Substitutions in a minibinder against a BadM/Rrf2 family regulator

The site on this target, a BadM/Rrf2 family transcriptional regulator from Mycolicibacterium, poses a mixed chemical problem. Its helices present nonpolar side chains beside charged ones, while its loops and helix ends expose polar backbone. A binder has to cover the nonpolar surface and accommodate the polar groups around it.

Target sequence: MTLSYGNGHAERSAALFNNRHLVAVVGAIAQIRNNDEFTTRRIAVATSLPDSLVRPVIQRLFTAGILEEVHRSPGPRGATYFRTAEKTGWAELKALCRTVSKGDV

Starting minibinder, 87 residues: SNREEIKRPIRRLLDRFEKNIEEMTKEQLLGVIEILGGILYGLAKRKGKADEALKFIVRKLKEARKADEEEIRKILREMIREVRKVL

Here is the predicted structure of the unmutated complex.
Amino acid sequence: MTLSYGNGHAERSAALFNNRHLVAVVGAIAQIRNNDEFTTRRIAVATSLPDSLVRPVIQRLFTAGILEEVHRSPGPRGATYFRTAEKTGWAELKALCRTVSKGDV
Amino acid sequence: SNREEIKRPIRRLLDRFEKNIEEMTKEQLLGVIEILGGILYGLAKRKGKADEALKFIVRKLKEARKADEEEIRKILREMIREVRKVL
């Protein structure tokens, strides 16, 4: 068993949320201006994480109602577009994750 | 880490969830309970009570997955109270 001490954000994210990548994903979503819509792929690029690690986090946030689905791209492999839903705790979760990100500095 | 700095954001998140309970769908209630389970475990672990918290969380998640919406709302309220207690 080895803990990656060199990645404190992932470790703190795991400790508080039981998910190594939640803080990073929330941070990436927070950088999107004007509540613009986004895809899982956009967040994966922004975090430098594989889609397979980002998608479960986005799905968890969507299931909890923190993200909402806006529309789906046309075509047989159309992407789902999300945006944050302020009513359900996005601002509060963002603030919490920002505080968690600063815990070791 | 600064434990005092994290308390206010957690309280605000809890307040927001509590305000919205009656409008949440069954899926949303379960999703929020899972998020709060992680937070509860993390806070309880800091106080040396990880085992007690884990037993509580596992039991409540099992109950919630079998329950109707009103019972899940009761469970979410209970989870919110437990998180407030350990802050």
């Amino acid at each position: 068993m080895t803990l990656s001490y060199g990645n404190g954000h992932a470790e703190r994210s795991a400790a508080l949320f039981n998910n190594r990548h939640l803080v990073a994903v929330v941070g990436a979503i927070a950088q999107i201006r004007n509540n613009d819509e986004f895809t899982t792929r956009r967040i994966a690029v922004a975090t430098s994480l594989p889609d397979s690690l980002v998608r479960p986090v986005i799905q968890r946030l969507f299931t909890a109602g923190i993200l909402e689905e806006v529309h789906r791209s046309p075509g047989p492999r159309g992407a789902t577009y999300f945006r944050t839903a302020e009513k359900t705790g996005w601002a509060e979760l963002k603030a919490l994750c920002r505080t968690v990100s600063k815990g070791d500095v | 880490s600064n434990r005092e700095e994290i308390k206010r954001p957690i309280r605000r998140l809890l307040d927001r969830f509590e305000k919205n309970i009656e409008e949440m769908t069954k899926e949303q209630l379960l999703g929020v309970i899972e998020i709060l389970g992680g937070i509860l475990y993390g806070l309880a672990k800091r106080k040396g009570k990880a085992d007690e918290a884990l037993k509580f969380i596992v039991r409540k998640l099992k109950e919630a997955r079998k329950a109707d919406e009103e019972e899940i709302r009761k469970i979410l309220r209970e989870m919110i109270r437990e998180v407030r207690k350990v802050l």

All structures and outcomes here are computed predictions, and none has been tested by experiment.

Two binder helices form the starting interface. On helix 1, Ile6, Pro9 and Ile10 gather around target Leu96, Leu13 lies against target Glu92 and Leu93, and Arg16, Asn20 and Glu23 make polar contacts with target Glu92 or Lys87. On helix 2, Gln28 and Val32 meet target Ala64, Ile35 meets target Arg60, and Ile39 rests against target Leu16 and Phe17. Each step makes a substitution in the parent, the best design so far, and is judged against that parent.

Step 1. With p.Gly42Asn, in helix 2, computed binding goes down sharply. Binder Gly42 only grazes target Ala15, whereas the asparagine lies against target Asn19 and hydrogen-bonds to it. Binder Glu34 gains a salt bridge to target Arg60, but binder Gln28 and Ile39 lose contact with target Gly65 and Phe17, respectively. Making room for a side chain probably displaces the helix, at a cost the new bonds do not repay. The parent stays.

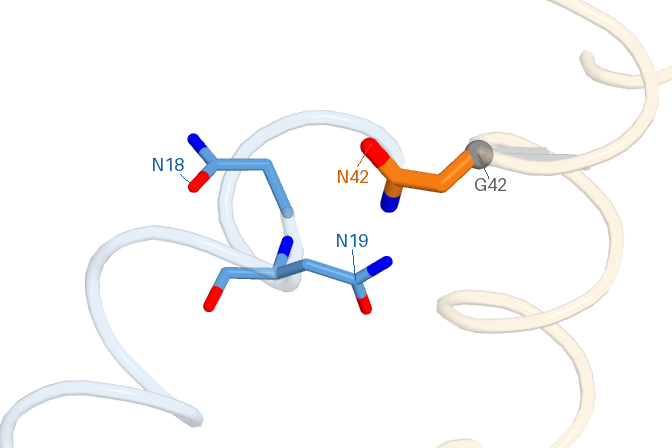
Close-up of p.Gly42Asn with the old binder laid onto the new pose, showing the old residue in gray, the new side chain in orange, and target Asn18 and Asn19 in blue. Only one of the repeated predictions is pictured each time, with dashes for its possible hydrogen bonds; the description keeps to bonds found in a majority of the models.

Step 2. The helix 1 substitution p.Arg16His makes predicted binding much weaker. Binder Arg16 lies along target Gly89 and forms a salt bridge with target Glu92. Histidine still touches both and hydrogen-bonds to the backbone of target Lys87 and Gly89, but the salt bridge goes, as does the bond from binder Asn20 to the target Lys87 backbone. The short, rigid ring may fit this loop less comfortably than a flexible chain, disturbing its neighbour. Arginine is retained.

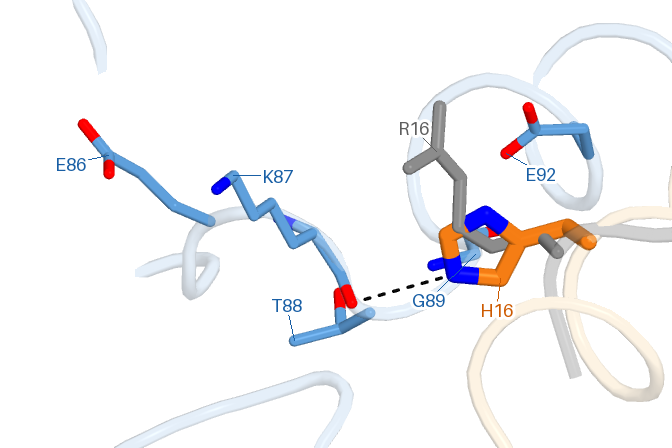
The p.Arg16His substitution beside target Lys87, Thr88, Gly89 and Glu92.

Step 3. Predicted binding is far weaker after p.Ile35Arg, in helix 2. Binder Ile35 rests against target Arg60, while the new arginine cannot be placed reliably, so its contacts are unknown. Repulsion between two positive side chains is a plausible cause, though only an inference. The substitution is dropped.

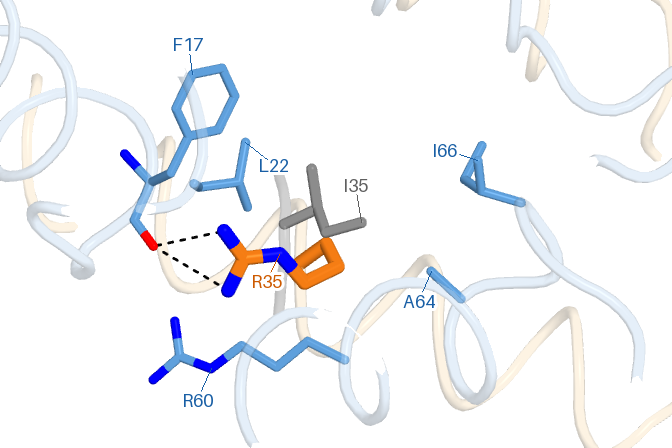
The p.Ile35Arg substitution with target Phe17, Leu22, Arg60, Ala64 and Ile66.

Step 4. Computed binding is about the same with p.Arg16Lys. Lysine preserves the contacts with target Gly89 and Glu92 and adds target Lys87, but forms no salt bridge. The bridge therefore looks dispensable, which suggests that the trouble with histidine lies more in its shape. The parent keeps Arg16.

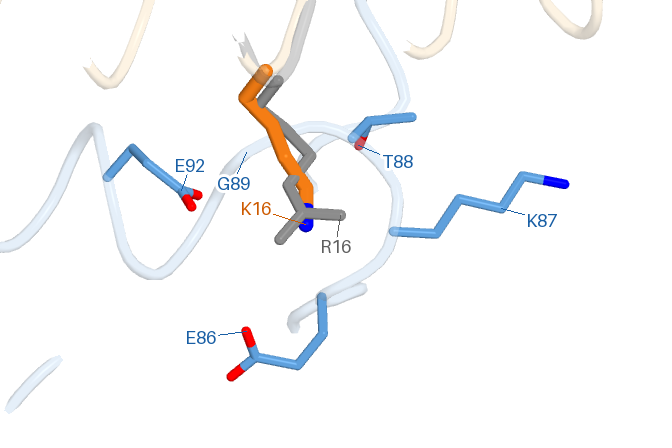
The p.Arg16Lys substitution near target Lys87, Thr88, Gly89 and Glu92.

Step 5. With p.Leu54Lys, in helix 3, computed binding goes up. Neither leucine nor lysine makes a persistent contact with the target, so the contacts do not explain the gain. An indirect effect on the binder's own fold or surface charge is possible. The design with Lys54 becomes the parent.

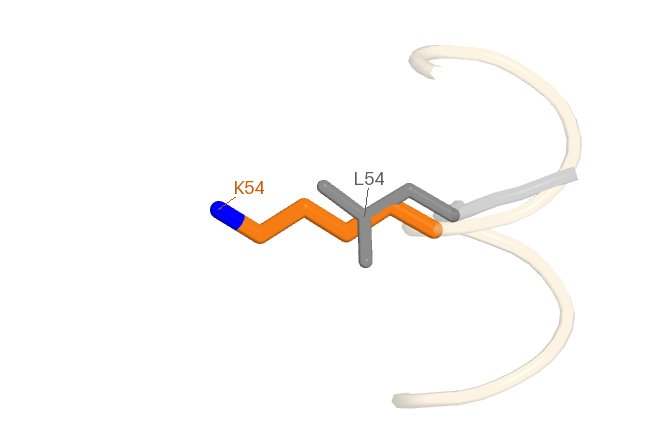
The p.Leu54Lys substitution, with no target residue near enough to be drawn.

Step 6. Early in helix 1, p.Ile6His gives weaker predicted binding. In the current parent, Ile6 touches target Leu96 and Thr99. Histidine keeps target Thr99 but trades Leu96 for Val100. A branched hydrocarbon probably suits this largely nonpolar patch better than a polar ring does, and Ile6 stays.

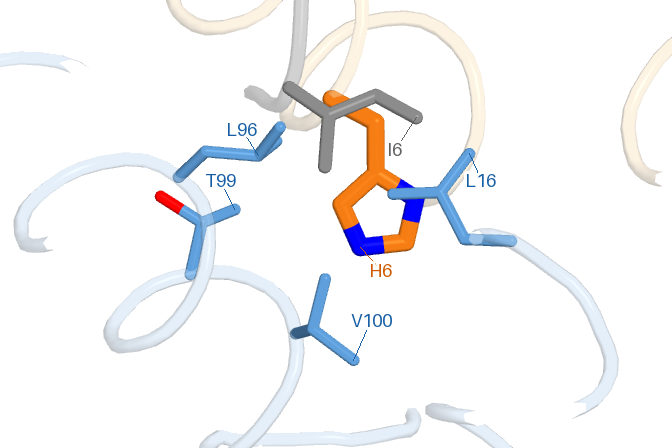
The p.Ile6His substitution among target Leu16, Leu96, Thr99 and Val100.

Step 7. When p.Gly42Asn is made in the parent carrying Lys54, computed binding goes down steeply. The glycine's faint contact with target Ala15 gives way to a hydrogen bond to that residue's backbone and close contact with target Ala15 and Leu16. These partners differ from those in step 1, yet the outcome is alike, suggesting that the added bulk is the problem. Glycine is retained.

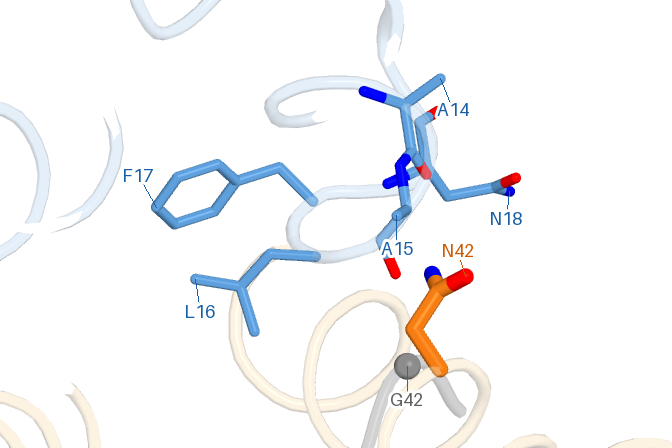
The p.Gly42Asn substitution alongside the target segment from Ala14 to Asn18.

Step 8. The substitution p.Arg12Lys, in helix 1, leaves predicted binding essentially unchanged. Both side chains are positive, and both only brush target Glu92. Binder Ile6 loses its contact with target Thr99, and binder Ile39 loses its backbone hydrogen bond to target Leu16, without evident cost. The parent stands.

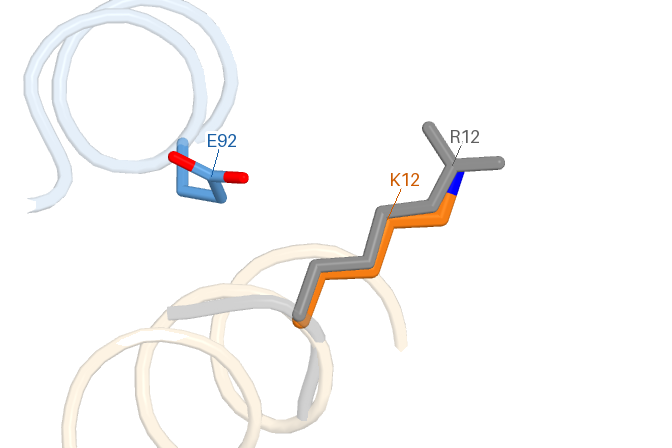
The p.Arg12Lys substitution in the binder, with target Glu92.

Step 9. Predicted binding becomes much weaker with p.Val32Phe, in helix 2. Binder Val32 sits against target Ala64. Phenylalanine keeps that contact and extends to target Ile66, but binder Ile35 parts from target Arg60. The ring is probably too large for the space and pushes the helix out of position, despite offering more nonpolar surface. Val32 stays.

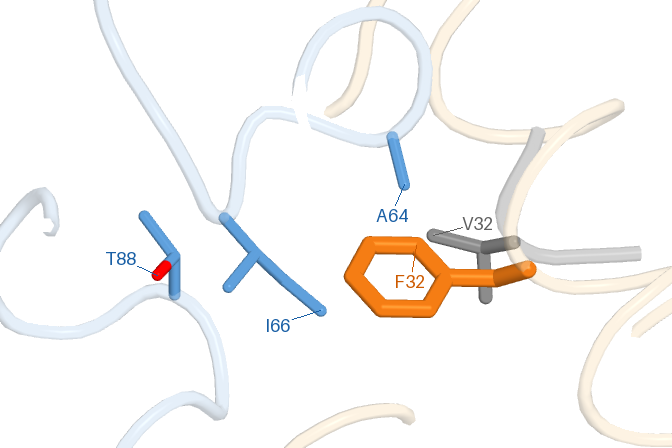
The p.Val32Phe substitution with target Ala64, Ile66 and Thr88.

Step 10. After p.Asn20His, in helix 1, computed binding holds about level. Like asparagine, histidine hydrogen-bonds to the backbone of target Lys87, and it also leans against that residue. Elsewhere, binder Ile6 loses touch with target Thr99. Either polar side chain appears able to supply the hydrogen bond, and the parent keeps Asn20.

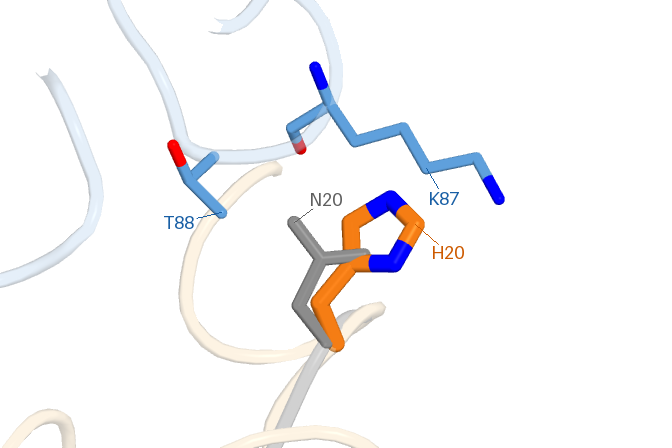
The p.Asn20His substitution next to target Lys87 and Thr88.

Step 11. Near the start of helix 2, p.Gln28Asn makes predicted binding stronger. Binder Gln28 touches target Ala64 and Gly65. Asparagine, shorter by one methylene, stays against Ala64 and hydrogen-bonds to the backbone of target Thr63, with a bond between the two backbones as well. Binder Glu27 also comes into contact with target Thr63. The shorter amide may let this end of the helix settle closer, outweighing the loss of binder Ile6's contact with target Thr99 and binder Ile39's backbone bond to target Leu16. Asn28 is carried forward with Lys54.

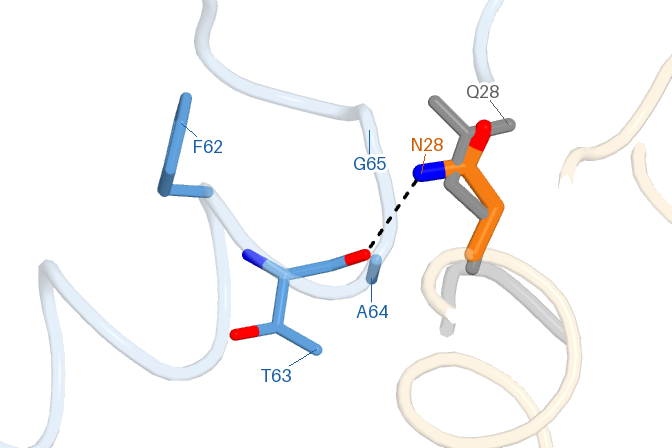
The p.Gln28Asn substitution beside target Phe62, Thr63, Ala64 and Gly65.

Step 12. Computed binding goes up with p.Gly38Asn, in helix 2. Binder Gly38 only skims target Leu16, Phe17 and Asn18, whereas asparagine fits against the latter two and hydrogen-bonds to the target Phe17 backbone. Binder Ile39 regains its contact and backbone bond with target Leu16, and binder Ile6 returns to target Thr99, although binder Leu43 loses touch with target Leu16. The amide seems to fill available space and find a backbone partner while leaving the helix well seated. Asn38 joins the parent.

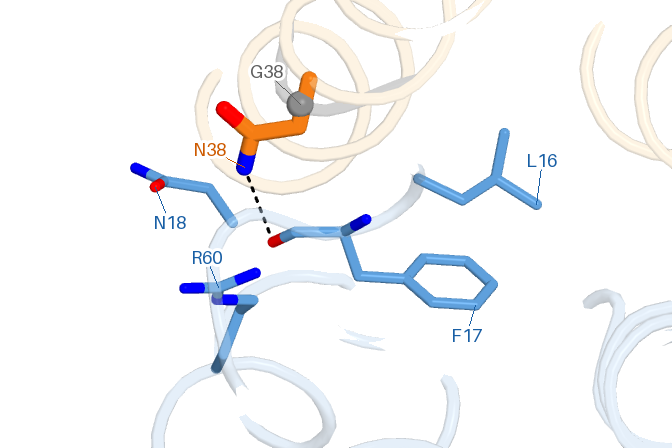
The p.Gly38Asn substitution with target Leu16, Phe17, Asn18 and Arg60.

Step 13. With p.Arg12His, predicted binding shows no clear change. Histidine, like arginine, makes only glancing contact with target Glu92. Together with the lysine result, this suggests that binder position 12 lies at the rim and contributes little. The substitution is not kept.

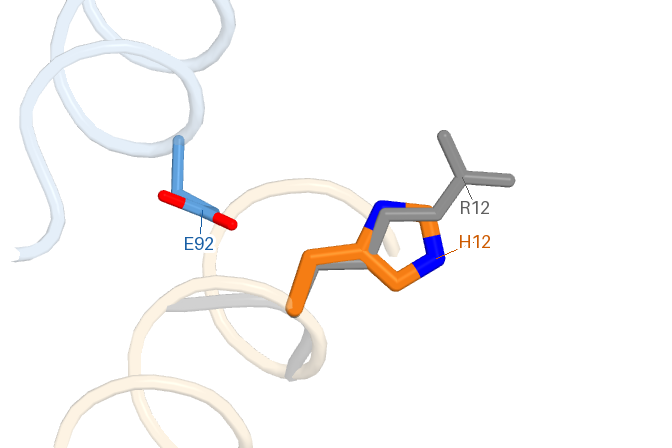
The p.Arg12His substitution in the binder, near target Glu92.

Step 14. The charge reversal p.Glu27Lys, in helix 2, leaves computed binding about where it is. Glutamate and lysine both lie against target Thr63. That partner is uncharged, which may explain why the sign of the charge matters so little. The parent keeps Glu27.

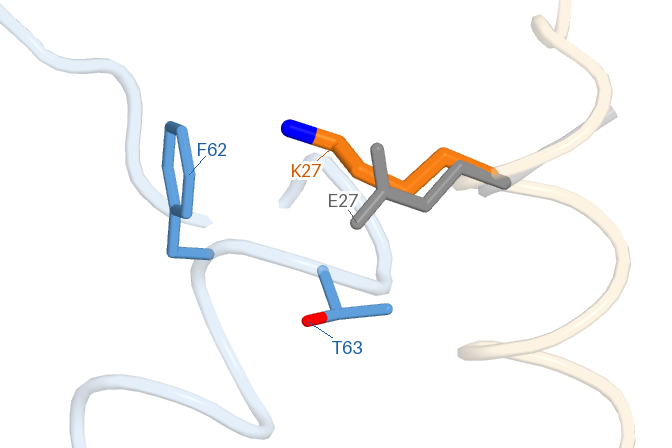
The p.Glu27Lys substitution beside target Phe62 and Thr63.

Step 15. Predicted binding is much the same after p.Arg16Gln. In this parent, Arg16 runs along target Lys87, Thr88 and Gly89 and forms a salt bridge with target Glu92. Glutamine gives up the bridge and the Thr88 contact but hydrogen-bonds to the target Lys87 backbone. Since lysine and glutamine are tolerated and histidine is not, a flexible polar chain seems more important here than charge. Arg16 remains.

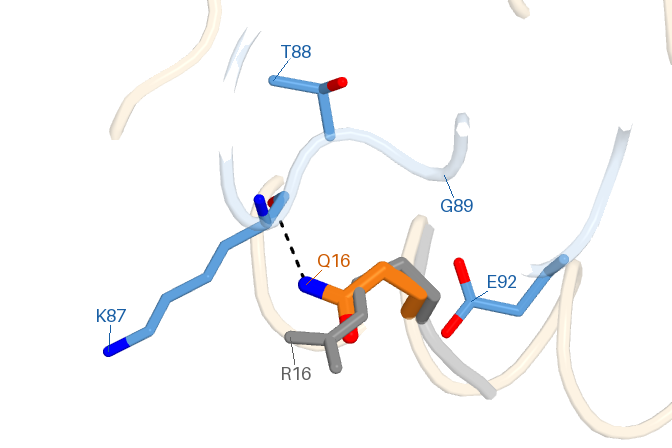
The p.Arg16Gln substitution with target Lys87, Thr88, Gly89 and Glu92.

Step 16. In helix 2, p.Gly31Leu has no appreciable effect on computed binding. Binder Gly31 scarcely reaches target Thr63 and Ala64, while leucine contacts both, along with target Arg60. Binder Glu34 gains a salt bridge to that arginine, but binder Ile35 loses its contact with it. The gains and the loss may cancel, and the parent keeps Gly31.

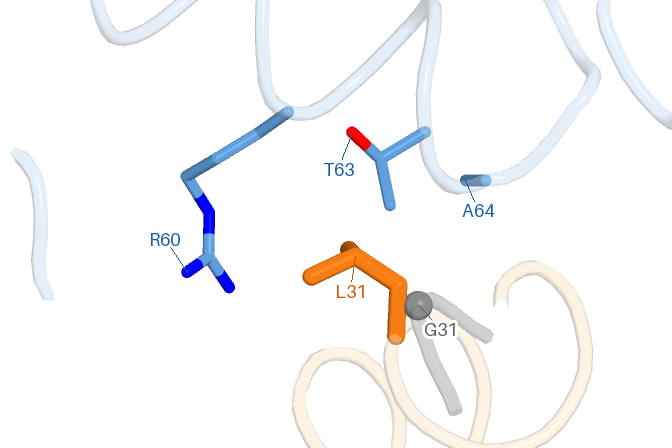
The p.Gly31Leu substitution near target Arg60, Thr63 and Ala64.

The best design overall is the one from step 12, which carries p.Gln28Asn, p.Gly38Asn and p.Leu54Lys. Its predicted binding is far stronger than that of the starting design, and its interface is modelled with confidence.

Final sequence: SNREEIKRPIRRLLDRFEKNIEEMTKENLLGVIEILGNILYGLAKRKGKADEAKKFIVRKLKEARKADEEEIRKILREMIREVRKVL

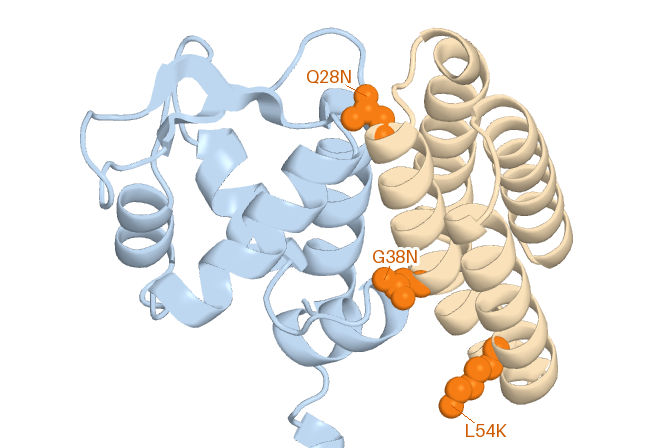
The whole final complex, with the target in pale blue, the binder in pale orange, and the side chains that differ from the start as orange spheres.

On binder helix 1, the predictions favor a nonpolar face followed by polar side chains. Ile6, Pro9 and Ile10 cover target Leu96, Leu13 meets target Gly89, Glu92 and Leu93, and binder Phe17 touches target Ile66. Of these, only position 6 is probed, and it prefers isoleucine to histidine. Beside the target Lys87 loop, binder position 16 suits a flexible polar chain such as arginine, lysine or glutamine, and position 20 accepts asparagine or histidine as a partner for the target backbone.

On binder helix 2, the predictions favor short amides at positions 28 and 38, which hydrogen-bond to the backbone of target Thr63 and Phe17, respectively. The binder's aliphatic Val32, Ile35 and Ile39 supply the nonpolar contacts. Binder positions 12, 27 and 31 tolerate the substitutions tried, and lysine is favored over leucine at position 54 for reasons the contacts do not reveal.

The binder residues to avoid, according to the predictions, are histidine at 6 or 16, phenylalanine at 32, arginine at 35 and asparagine in place of Gly42. Several of these make new contacts and still weaken predicted binding, so an added contact appears useful only when the side chain also suits the space and chemistry around it.